# Designing an antibody Fv against an archaeal TrmB domain

The target is an archaeal transcription regulator TrmB N-terminal domain-containing protein: MLEAKSIICAHDHSIDFVMQCLLGIREMESDLYFALLEKPGTPNELSDRIEKSRSLIQRALQNLVAFGLAYRKPVRRARGRAYEYAAVSKDDAKKIMRKALKKWTDNIEKAIEEW

Starting Fv (H: and L: mark heavy- and light-chain residues, numbered sequentially; target residues are unprefixed): VH: QVQLQESGPGLVAPSQSLSITCTVSGFSMEDYFINWVRQPPGKGLEWLGMILWEEEPDYNSALKSRLSISKDNSKSQVFLKMNSLHTDDTARYYCARDGETQLEYWGQGTTVTVSS VL: DIVLTQSPASLSASVGETVTITCRASGNIDDDLAWYQQKQGKSPQLLVYYADILGDGVPSRFSGSGSGTQYSLKINSLQPDDFGSYYCQHDDDYITFGGGTKLEIK

Co-folded model of the target and the binder:
Amino acid sequence: MLEAKSIICAHDHSIDFVMQCLLGIREMESDLYFALLEKPGTPNELSDRIEKSRSLIQRALQNLVAFGLAYRKPVRRARGRAYEYAAVSKDDAKKIMRKALKKWTDNIEKAIEEW
Amino acid sequence: QVQLQESGPGLVAPSQSLSITCTVSGFSMEDYFINWVRQPPGKGLEWLGMILWEEEPDYNSALKSRLSISKDNSKSQVFLKMNSLHTDDTARYYCARDGETQLEYWGQGTTVTVSS
Amino acid sequence: DIVLTQSPASLSASVGETVTITCRASGNIDDDLAWYQQKQGKSPQLLVYYADILGDGVPSRFSGSGSGTQYSLKINSLQPDDFGSYYCQHDDDYITFGGGTKLEIK
């Protein structure tokens, strides 16, 4: 079944709403992407910066990496080892969103064709 | 697929040194910490140390004077050396990849017996 | 230096029972606690990380909870495959393991 969320993506021109709608990510995950685009951070640093629990931040970061919106590298901090996350560039994020849009439109065209 | 495999000497005499090799595949050692953990027979897990790309290793403070961790990225290998062995160093030695979810991938371990 | 104290050290239970294993930290660890299962003769396997998040492929009958210095692993409806040893782990400047809990079939 085609997702109704994709149809409503045209109602709001804000990039964070479009990103959430096209990729099926939550508001926290898009907010986290933009926070990372401004400044990379470890889960501890992001937990403090965004004022959310470490476990919630870690889950959101895993989702961003899975969507290709973030990447990570090992770093050393005062408390020992950590992973520092950073957002992929705006240009790379645009490519990801355009690919999702193409998949969505292809699926809709197929459904119409098969009617 | 992520794999780690330990290779060690098996039997070593007291006061000698042991050397264990961890060979990894399915990931780049640049991107993950590699940890060493041991387990004496019938006892719990003891962290020995870790190494990251181009950085100084970290060691368990109680064992630091006897431990050395190094790597060869071109061969995808991490090395553990322990000097001045005691019979209490008899254990199964593991290498494990440390990632965002703690020690998610472990090798099978290799048993080292320190006996005269 | 954080010290982790697990209790009990050993536990006997029957298939179908529910058991709880605890891990107490010597100071606040802010949910930075993992749980591992080790079956006889096998390598440890991750069960829970960040106190309450299940690892991939871990059955939902396992659950972690706790905060601050007190943490627990709960196993509902024990299966034969659940018997073995369980370790909690904290990552500070160094990795620290609890002393372990051996879960035996009654």
């Amino acid at each position: 079944m085609l997702e109704a969320k994709s149809i409503i993506c045209a109602h709001d021109h804000s990039i964070d709403f479009v990103m959430q709608c096209l990729l099926g990510i939550r508001e926290m995950e898009s907010d986290l992407y933009f926070a990372l685009l401004e400044k990379p951070g470890t889960p501890n640093e992001l937990s403090d910066r965004i004022e959310k629990s470490r476990s919630l931040i870690q889950r959101a970061l895993q989702n961003l990496v899975a969507f290709g919106l973030a990447y990570r590298k090992p770093v050393r901090r005062a408390r020992g080892r950590a992973y520092e996350y950073a957002a992929v560039s705006k240009d790379d994020a645009k490519k990801i969103m355009r690919k999702a849009l193409k998949k969505w439109t292809d699926n809709i065209e197929k459904a119409i064709e098969e009617w | 697929q992520v794999q780690l495999q330990e290779s060690g000497p098996g039997l070593v005499a007291p006061s000698q040194s042991l050397s264990i090799t961890c060979t990894v595949s399915g990931f780049s050692m640049e991107d993950y910490f590699i940890n060493w953990v041991r387990q004496p027979p019938g006892k719990g897990l003891e962290w020995l140390g870790m190494i990251l790309w181009e950085e100084e290793p970290d060691y368990n403070s109680a064992l630091k004077s006897r431990l050395s961790i190094s790597k060869d990225n071109s061969k995808s290998q991490v090395f553990l050396k322990m000097n001045s062995l005691h019979t209490d160093d008899t254990a199964r030695y593991y290498c494990a990849r440390d990632g965002e979810t703690q020690l998610e991938y472990w090798g099978q371990g290799t048993t080292v017996t320190v006996s005269s | 230096d954080i010290v982790l104290t697990q209790s009990p050290a050993s536990l006997s239970a029957s298939v179908g029972e529910t058991v709880t294993i605890t891990c107490r930290a010597s100071g606040n660890i802010d949910d930075d606690l993992a749980w591992y299962q080790q079956k006889q003769g096998k390598s440890p396997q991750l069960l829970v990380y960040y106190a309450d998040i299940l690892g991939d492929g871990v059955p939902s009958r396992f659950s972690g909870s706790g905060s601050g210095t007190q943490y627990s692993l709960k196993i509902n409806s024990l299966q034969p495959d659940d018997f073995g040893s369980y370790y909690c782990q904290h990552d500070d400047d160094y990795i620290t393991f609890g002393g372990g809990t051996k879960l035996e079939i009654k």

All structures and binding outcomes here are computed predictions, not measurements.

## Proline in place of H:Leu52 and L:Tyr49, tryptophan in place of L:Tyr50

How do changes in and beside both CDR2 loops fare?

Result: They are predicted to impair binding. In the parent sequence, H:Leu52 packs against Pro74, L:Tyr49 hydrogen-bonds to Gln62 and L:Tyr50 to Arg54. The variant has no reliable pose, though prolines may distort the backbone.

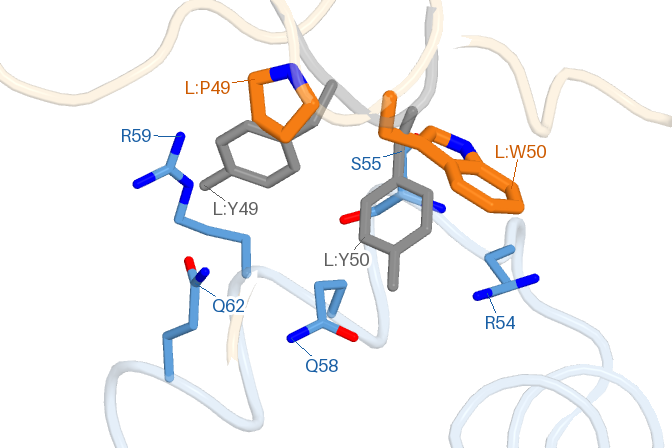
Variant L:Trp50 and L:Pro49 overlaid on the earlier pose near Arg54 and Gln62, with old side chains gray, new ones orange and target residues blue. Dashes in these pictures mark polar contacts in a single prediction; the text follows the consensus of the predictions, so the two can differ.

## Tyrosine in place of H:Asp31, aspartate in place of H:Tyr32, tryptophan in place of L:Ile95

What follows a CDR-H1 swap and a bulkier CDR-L3?

Result: This trial scores below the parent sequence. The heavy-chain pair only grazed the target, while L:Ile95 packed against Arg81. Tryptophan might crowd that spot, but the new pose is uncertain.

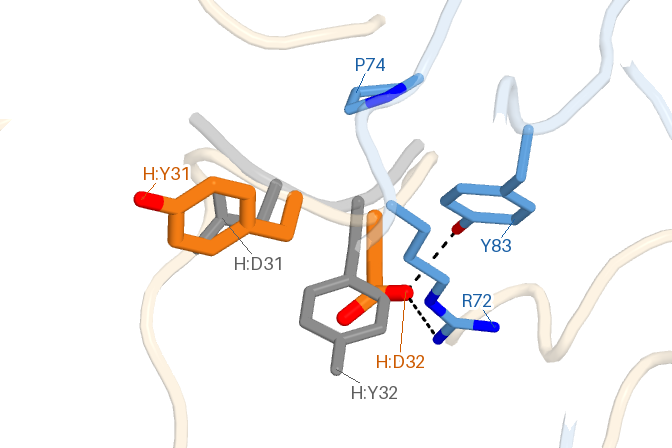
H:Tyr31 and H:Asp32 near Arg72, Pro74 and Tyr83.

## Tryptophan in place of L:Tyr50

What does this CDR-L2 change do alone?

Result: It scores level with the parent sequence. Tyrosine bonded to Arg54 and lay against Arg54, Ser55 and Gln58; the larger ring cannot be placed confidently.

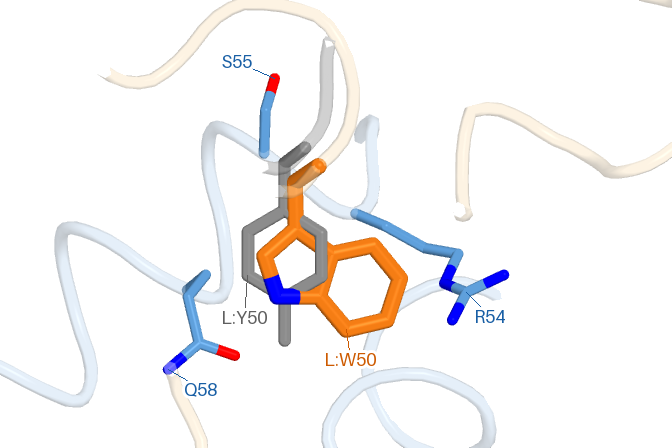
L:Trp50 near Arg54, Ser55 and Gln58.

## Leucine in place of H:Tyr32 and H:Met50, arginine in place of L:Tyr49

Do two leucines and a framework arginine help?

Result: They are predicted to impair binding. H:Met50 packed against Arg81 and L:Tyr49 bonded to Gln62. No dependable pose emerges, though positive charge may sit poorly near Arg59.

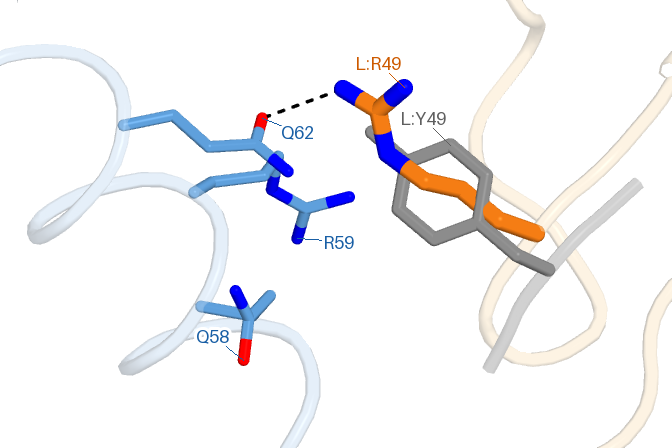
L:Arg49 near Gln58, Arg59 and Gln62.

## Proline in place of H:Trp53

Does a smaller ring suit CDR-H2?

Result: Predicted binding is essentially unchanged. Tryptophan had no lasting contact. Proline packs against Pro74, but H:Leu52 leaves that residue for Arg76, perhaps an even trade.

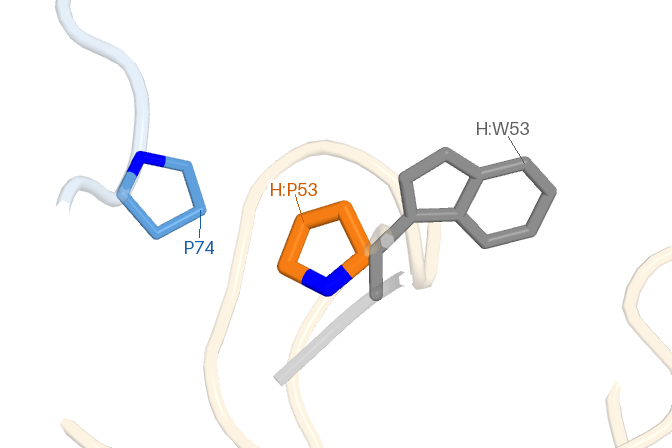
H:Pro53 beside Pro74.

## Alanine in place of H:Pro57, aspartate in place of H:Thr101, tryptophan in place of L:Tyr50

What if changes in CDR-H2 and CDR-H3 accompany the tryptophan?

Result: The combination is predicted to improve binding and becomes the parent sequence. Where threonine brushed Gln62, H:Asp101 forms a salt bridge with helical Arg54, which loses its bonds to L:Asp32 and L:Tyr50. L:Trp50 packs against Ser55 and Gln58 and makes a backbone hydrogen bond with Arg59. H:Ala57, like proline, has no steady contact. No single change can take the credit.

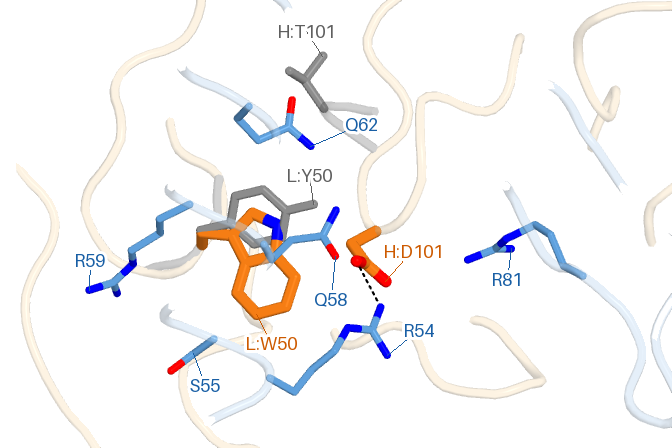
L:Trp50 and H:Asp101 near Arg54, Gln58 and Arg59, with the old binder overlaid on the new pose.

## Arginine in place of H:Tyr32

How does CDR-H1 take a positive charge?

Result: The variant roughly ties the parent sequence. Tyrosine skimmed Arg72, Pro74 and Tyr83. Arginine brings like charge near Arg72, apparently tolerated at this peripheral position.

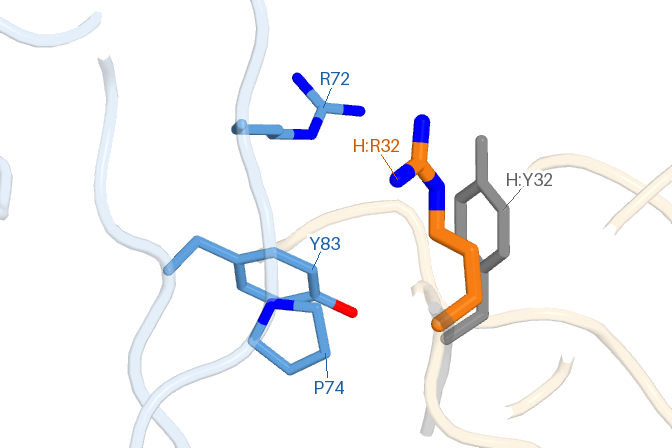
H:Arg32 near Arg72, Pro74 and Tyr83.

## Arginine in place of H:Gln102, glutamate in place of L:Ile53, proline in place of L:Asp93

What comes of altering charge in three loops?

Result: This trial scores above the parent sequence and replaces it. In CDR-H3, H:Arg102 hydrogen-bonds to Gln62, where glutamine had no steady partner. In CDR-L2, L:Glu53 keeps isoleucine's packing against Arg59 and adds a salt bridge. These gains plausibly outweigh the Arg79 salt bridge that L:Pro93 gives up in CDR-L3.

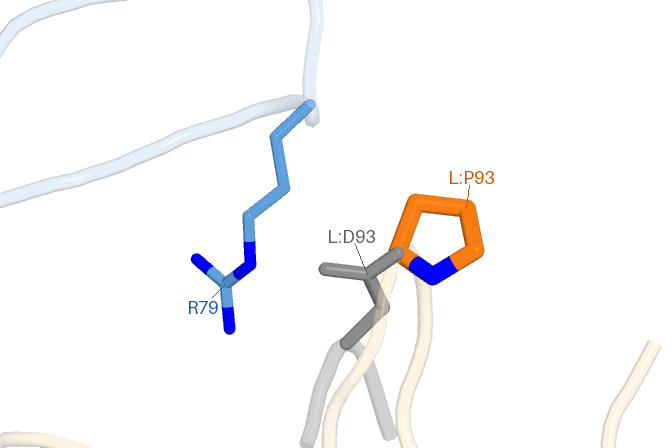
L:Pro93 beside Arg79.

## Serine in place of H:Asp101

How much does this CDR-H3 acid matter?

Result: Predicted binding holds steady. Serine loses the Arg54 salt bridge and Gln58 hydrogen bond, while H:Leu52 gains packing against Arg81. The acid seems dispensable here, but the parent sequence keeps it.

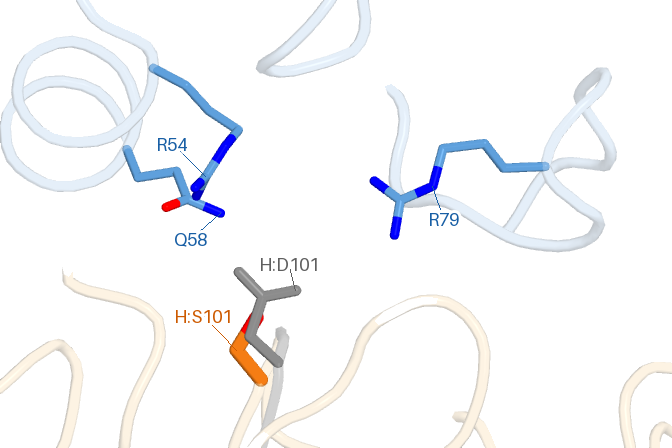
H:Ser101 near Arg54, Gln58 and Arg79.

## Aspartate in place of L:Ile29, tryptophan in place of L:Asp91, tyrosine in place of L:Asp92

What happens with aromatics in CDR-L3 and another acid in CDR-L1?

Result: The variant scores far below the parent sequence. L:Ile29 hardly reached Arg54, but L:Asp91 and L:Asp92 paired with Arg81 and Arg79. Removing those charges is a likely cause, although the new pose is unreliable.

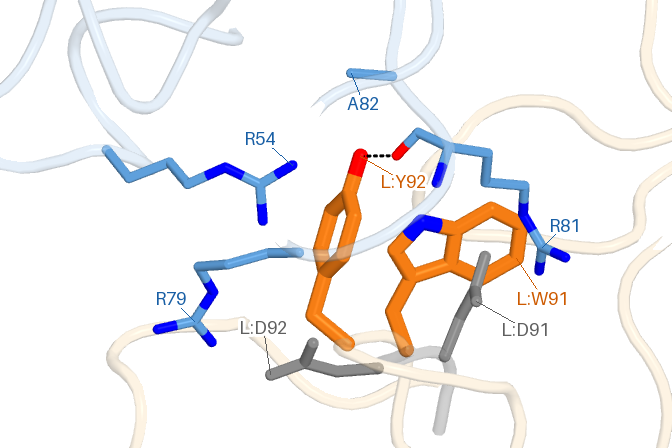
L:Trp91 and L:Tyr92 near Arg79 and Arg81.

## Proline in place of H:Trp53

How does this change fare in the current parent sequence?

Result: It is predicted to improve binding and is carried forward. Tryptophan lay against Pro74 and Val75; proline keeps only Pro74, but H:Phe33 gains Ala82 and H:Leu52 gains Arg76. The compact ring may let its neighbors settle closer. Given the earlier tie, the benefit seems to depend on the surrounding sequence.

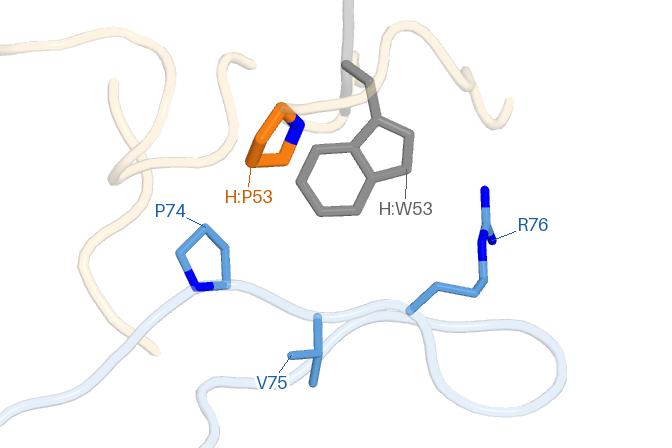
H:Pro53 near Pro74, Val75 and Arg76.

## Glycine in place of H:Glu100, phenylalanine in place of L:Tyr49, asparagine in place of L:Asp91

What is the effect of removing two charges and a hydroxyl?

Result: It is predicted to impair binding severely. Glycine forfeits the Arg72 salt bridge and Tyr85 hydrogen bond, making only a backbone bond with Arg81. Phenylalanine cannot hydrogen-bond to Gln62, and asparagine reduces the Arg81 salt bridge to a hydrogen bond. Any of these losses could contribute.

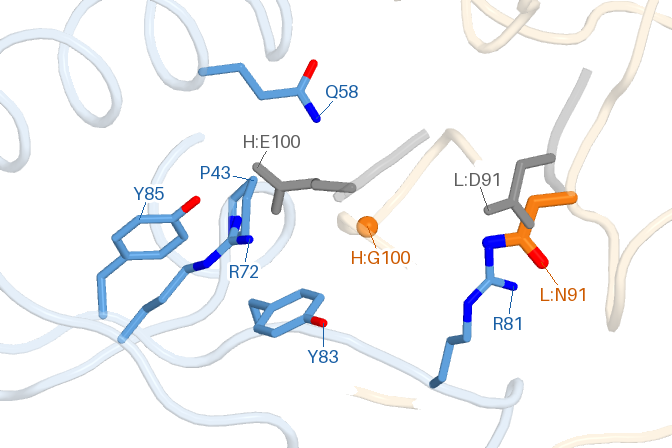
H:Gly100 and L:Asn91 near Arg72, Arg81 and Tyr85.

## Aspartate in place of H:Glu100

Does side-chain length matter at this CDR-H3 position?

Result: Aspartate scores below the parent sequence. It still packs against Tyr83 and bonds to Gln58, but loses Arg72 and Tyr85 on the target's strands. The same charge with less reach appears insufficient.

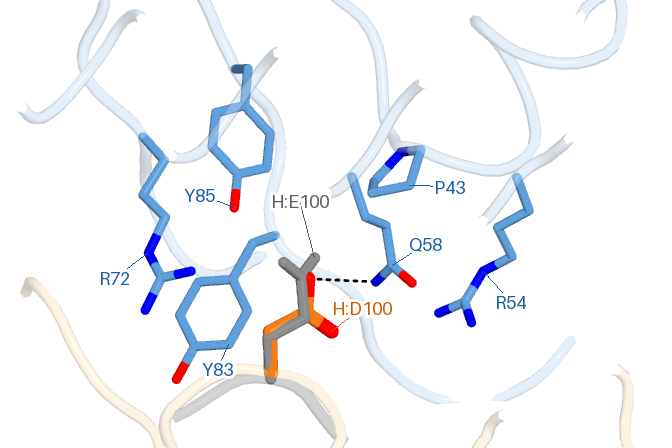
H:Asp100 near Gln58, Arg72, Tyr83 and Tyr85.

## Asparagine in place of H:Gly99

What does an added side chain do in CDR-H3?

Result: Predicted binding stays about the same. Asparagine hydrogen-bonds to Arg72, which glycine only grazed, and H:Glu100 bonds to Gln58. H:Asp98 loses a bond to Tyr83, possibly offsetting both.

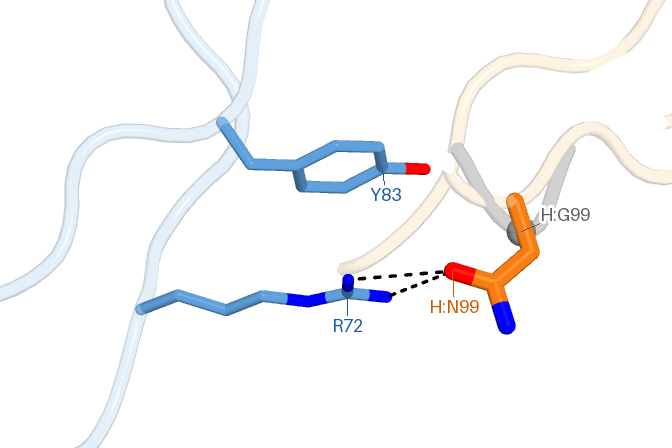
H:Asn99 near Arg72 and Tyr83.

## Glutamate in place of H:Tyr32, phenylalanine in place of H:Leu52, serine in place of H:Ala57

How do these CDR-H1 and CDR-H2 changes combine?

Result: They score far below the parent sequence. Glutamate bonds to Tyr83, which tyrosine merely brushed, while H:Asp98 loses its bond there. Phenylalanine adds Arg81 to leucine's Arg76 packing, and serine drops a faint Arg76 contact. These contacts do not explain so large a fall.

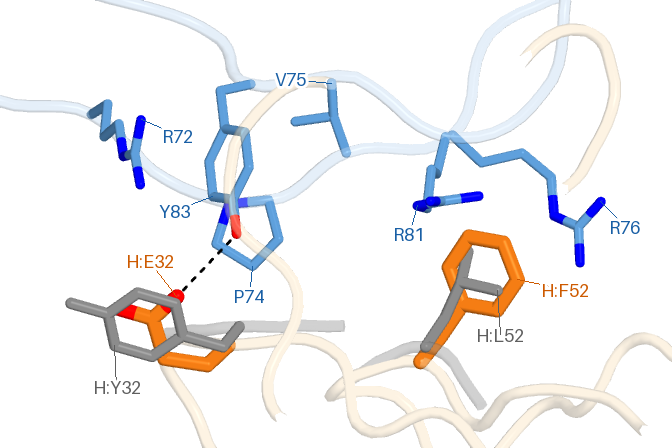
H:Phe52 and H:Glu32 near Arg76, Arg81 and Tyr83.

## Asparagine in place of L:Asp32

What does neutralizing this CDR-L1 acid do?

Result: It is predicted to improve binding and joins the parent sequence. Neither residue touches the target steadily, so contacts give no explanation. Having lost Arg54 earlier, the aspartate may have been surplus charge in an acidic loop.

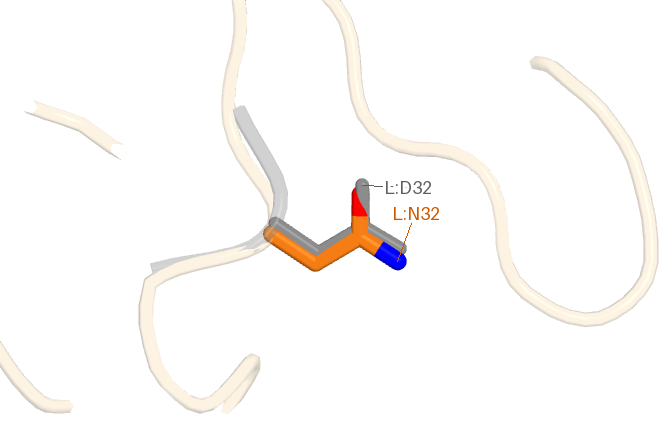
L:Asn32, with no target residue close enough to show.

## Aspartate in place of H:Glu54 and H:Glu56, alanine in place of L:Gly55

How do conservative changes in both CDR2 loops fare?

Result: They score on a par with the parent sequence, which stays. H:Asp56 preserves the Arg76 salt bridge, suggesting that either acid reaches. The other two positions remain without steady contacts.

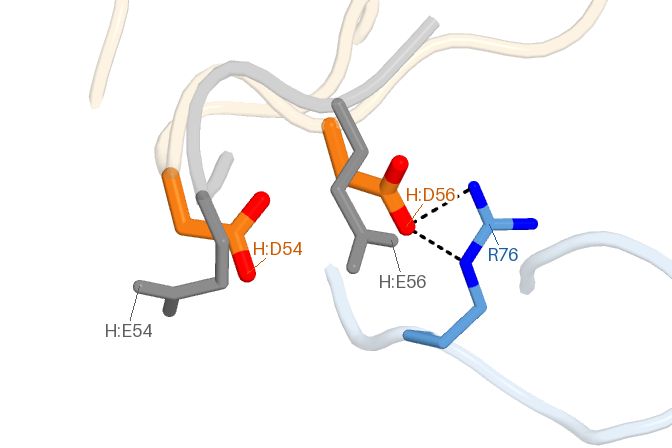
H:Asp56 and H:Asp54 near Arg76.

## The final design

The best design scores far above the start and has a confidently predicted interface: VH: QVQLQESGPGLVAPSQSLSITCTVSGFSMEDYFINWVRQPPGKGLEWLGMILPEEEADYNSALKSRLSISKDNSKSQVFLKMNSLHTDDTARYYCARDGEDRLEYWGQGTTVTVSS VL: DIVLTQSPASLSASVGETVTITCRASGNIDDNLAWYQQKQGKSPQLLVYWADELGDGVPSRFSGSGSGTQYSLKINSLQPDDFGSYYCQHDDPYITFGGGTKLEIK

It carries H:Pro53, H:Ala57, H:Asp101, H:Arg102, L:Asn32, L:Trp50, L:Glu53 and L:Pro93.

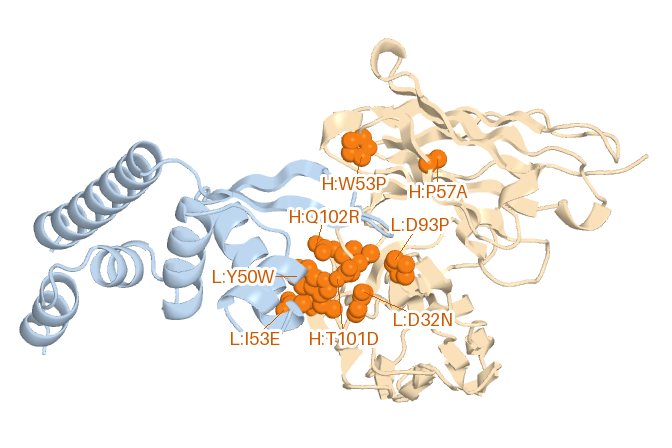
The final complex, with the target pale blue, the binder pale orange and changed side chains as orange spheres.

## What this target wants from a binder

The predictions favor acids placed against the target's arginines: H:Asp98 and L:Asp91 at Arg81, H:Glu56 and H:Asp58 at Arg76, and L:Asp52 and L:Glu53 at Arg59. H:Asp101 pairs with Arg54, though serine does about as well. H:Glu100 appears to need its full length to reach Tyr85.

On the helix, they favor broad packing by L:Trp50 and hydrogen bonds to Gln62 from L:Tyr49 and H:Arg102. On the strands, they favor nonpolar packing by H:Phe33, H:Met50, H:Leu52 and the compact H:Pro53.

They argue against shortening H:Glu100. Replacing L:Asp91, L:Tyr49 or H:Leu52 also looks risky, although these were only changed in combinations. An acid with no partner may be better left neutral, as with L:Asn32.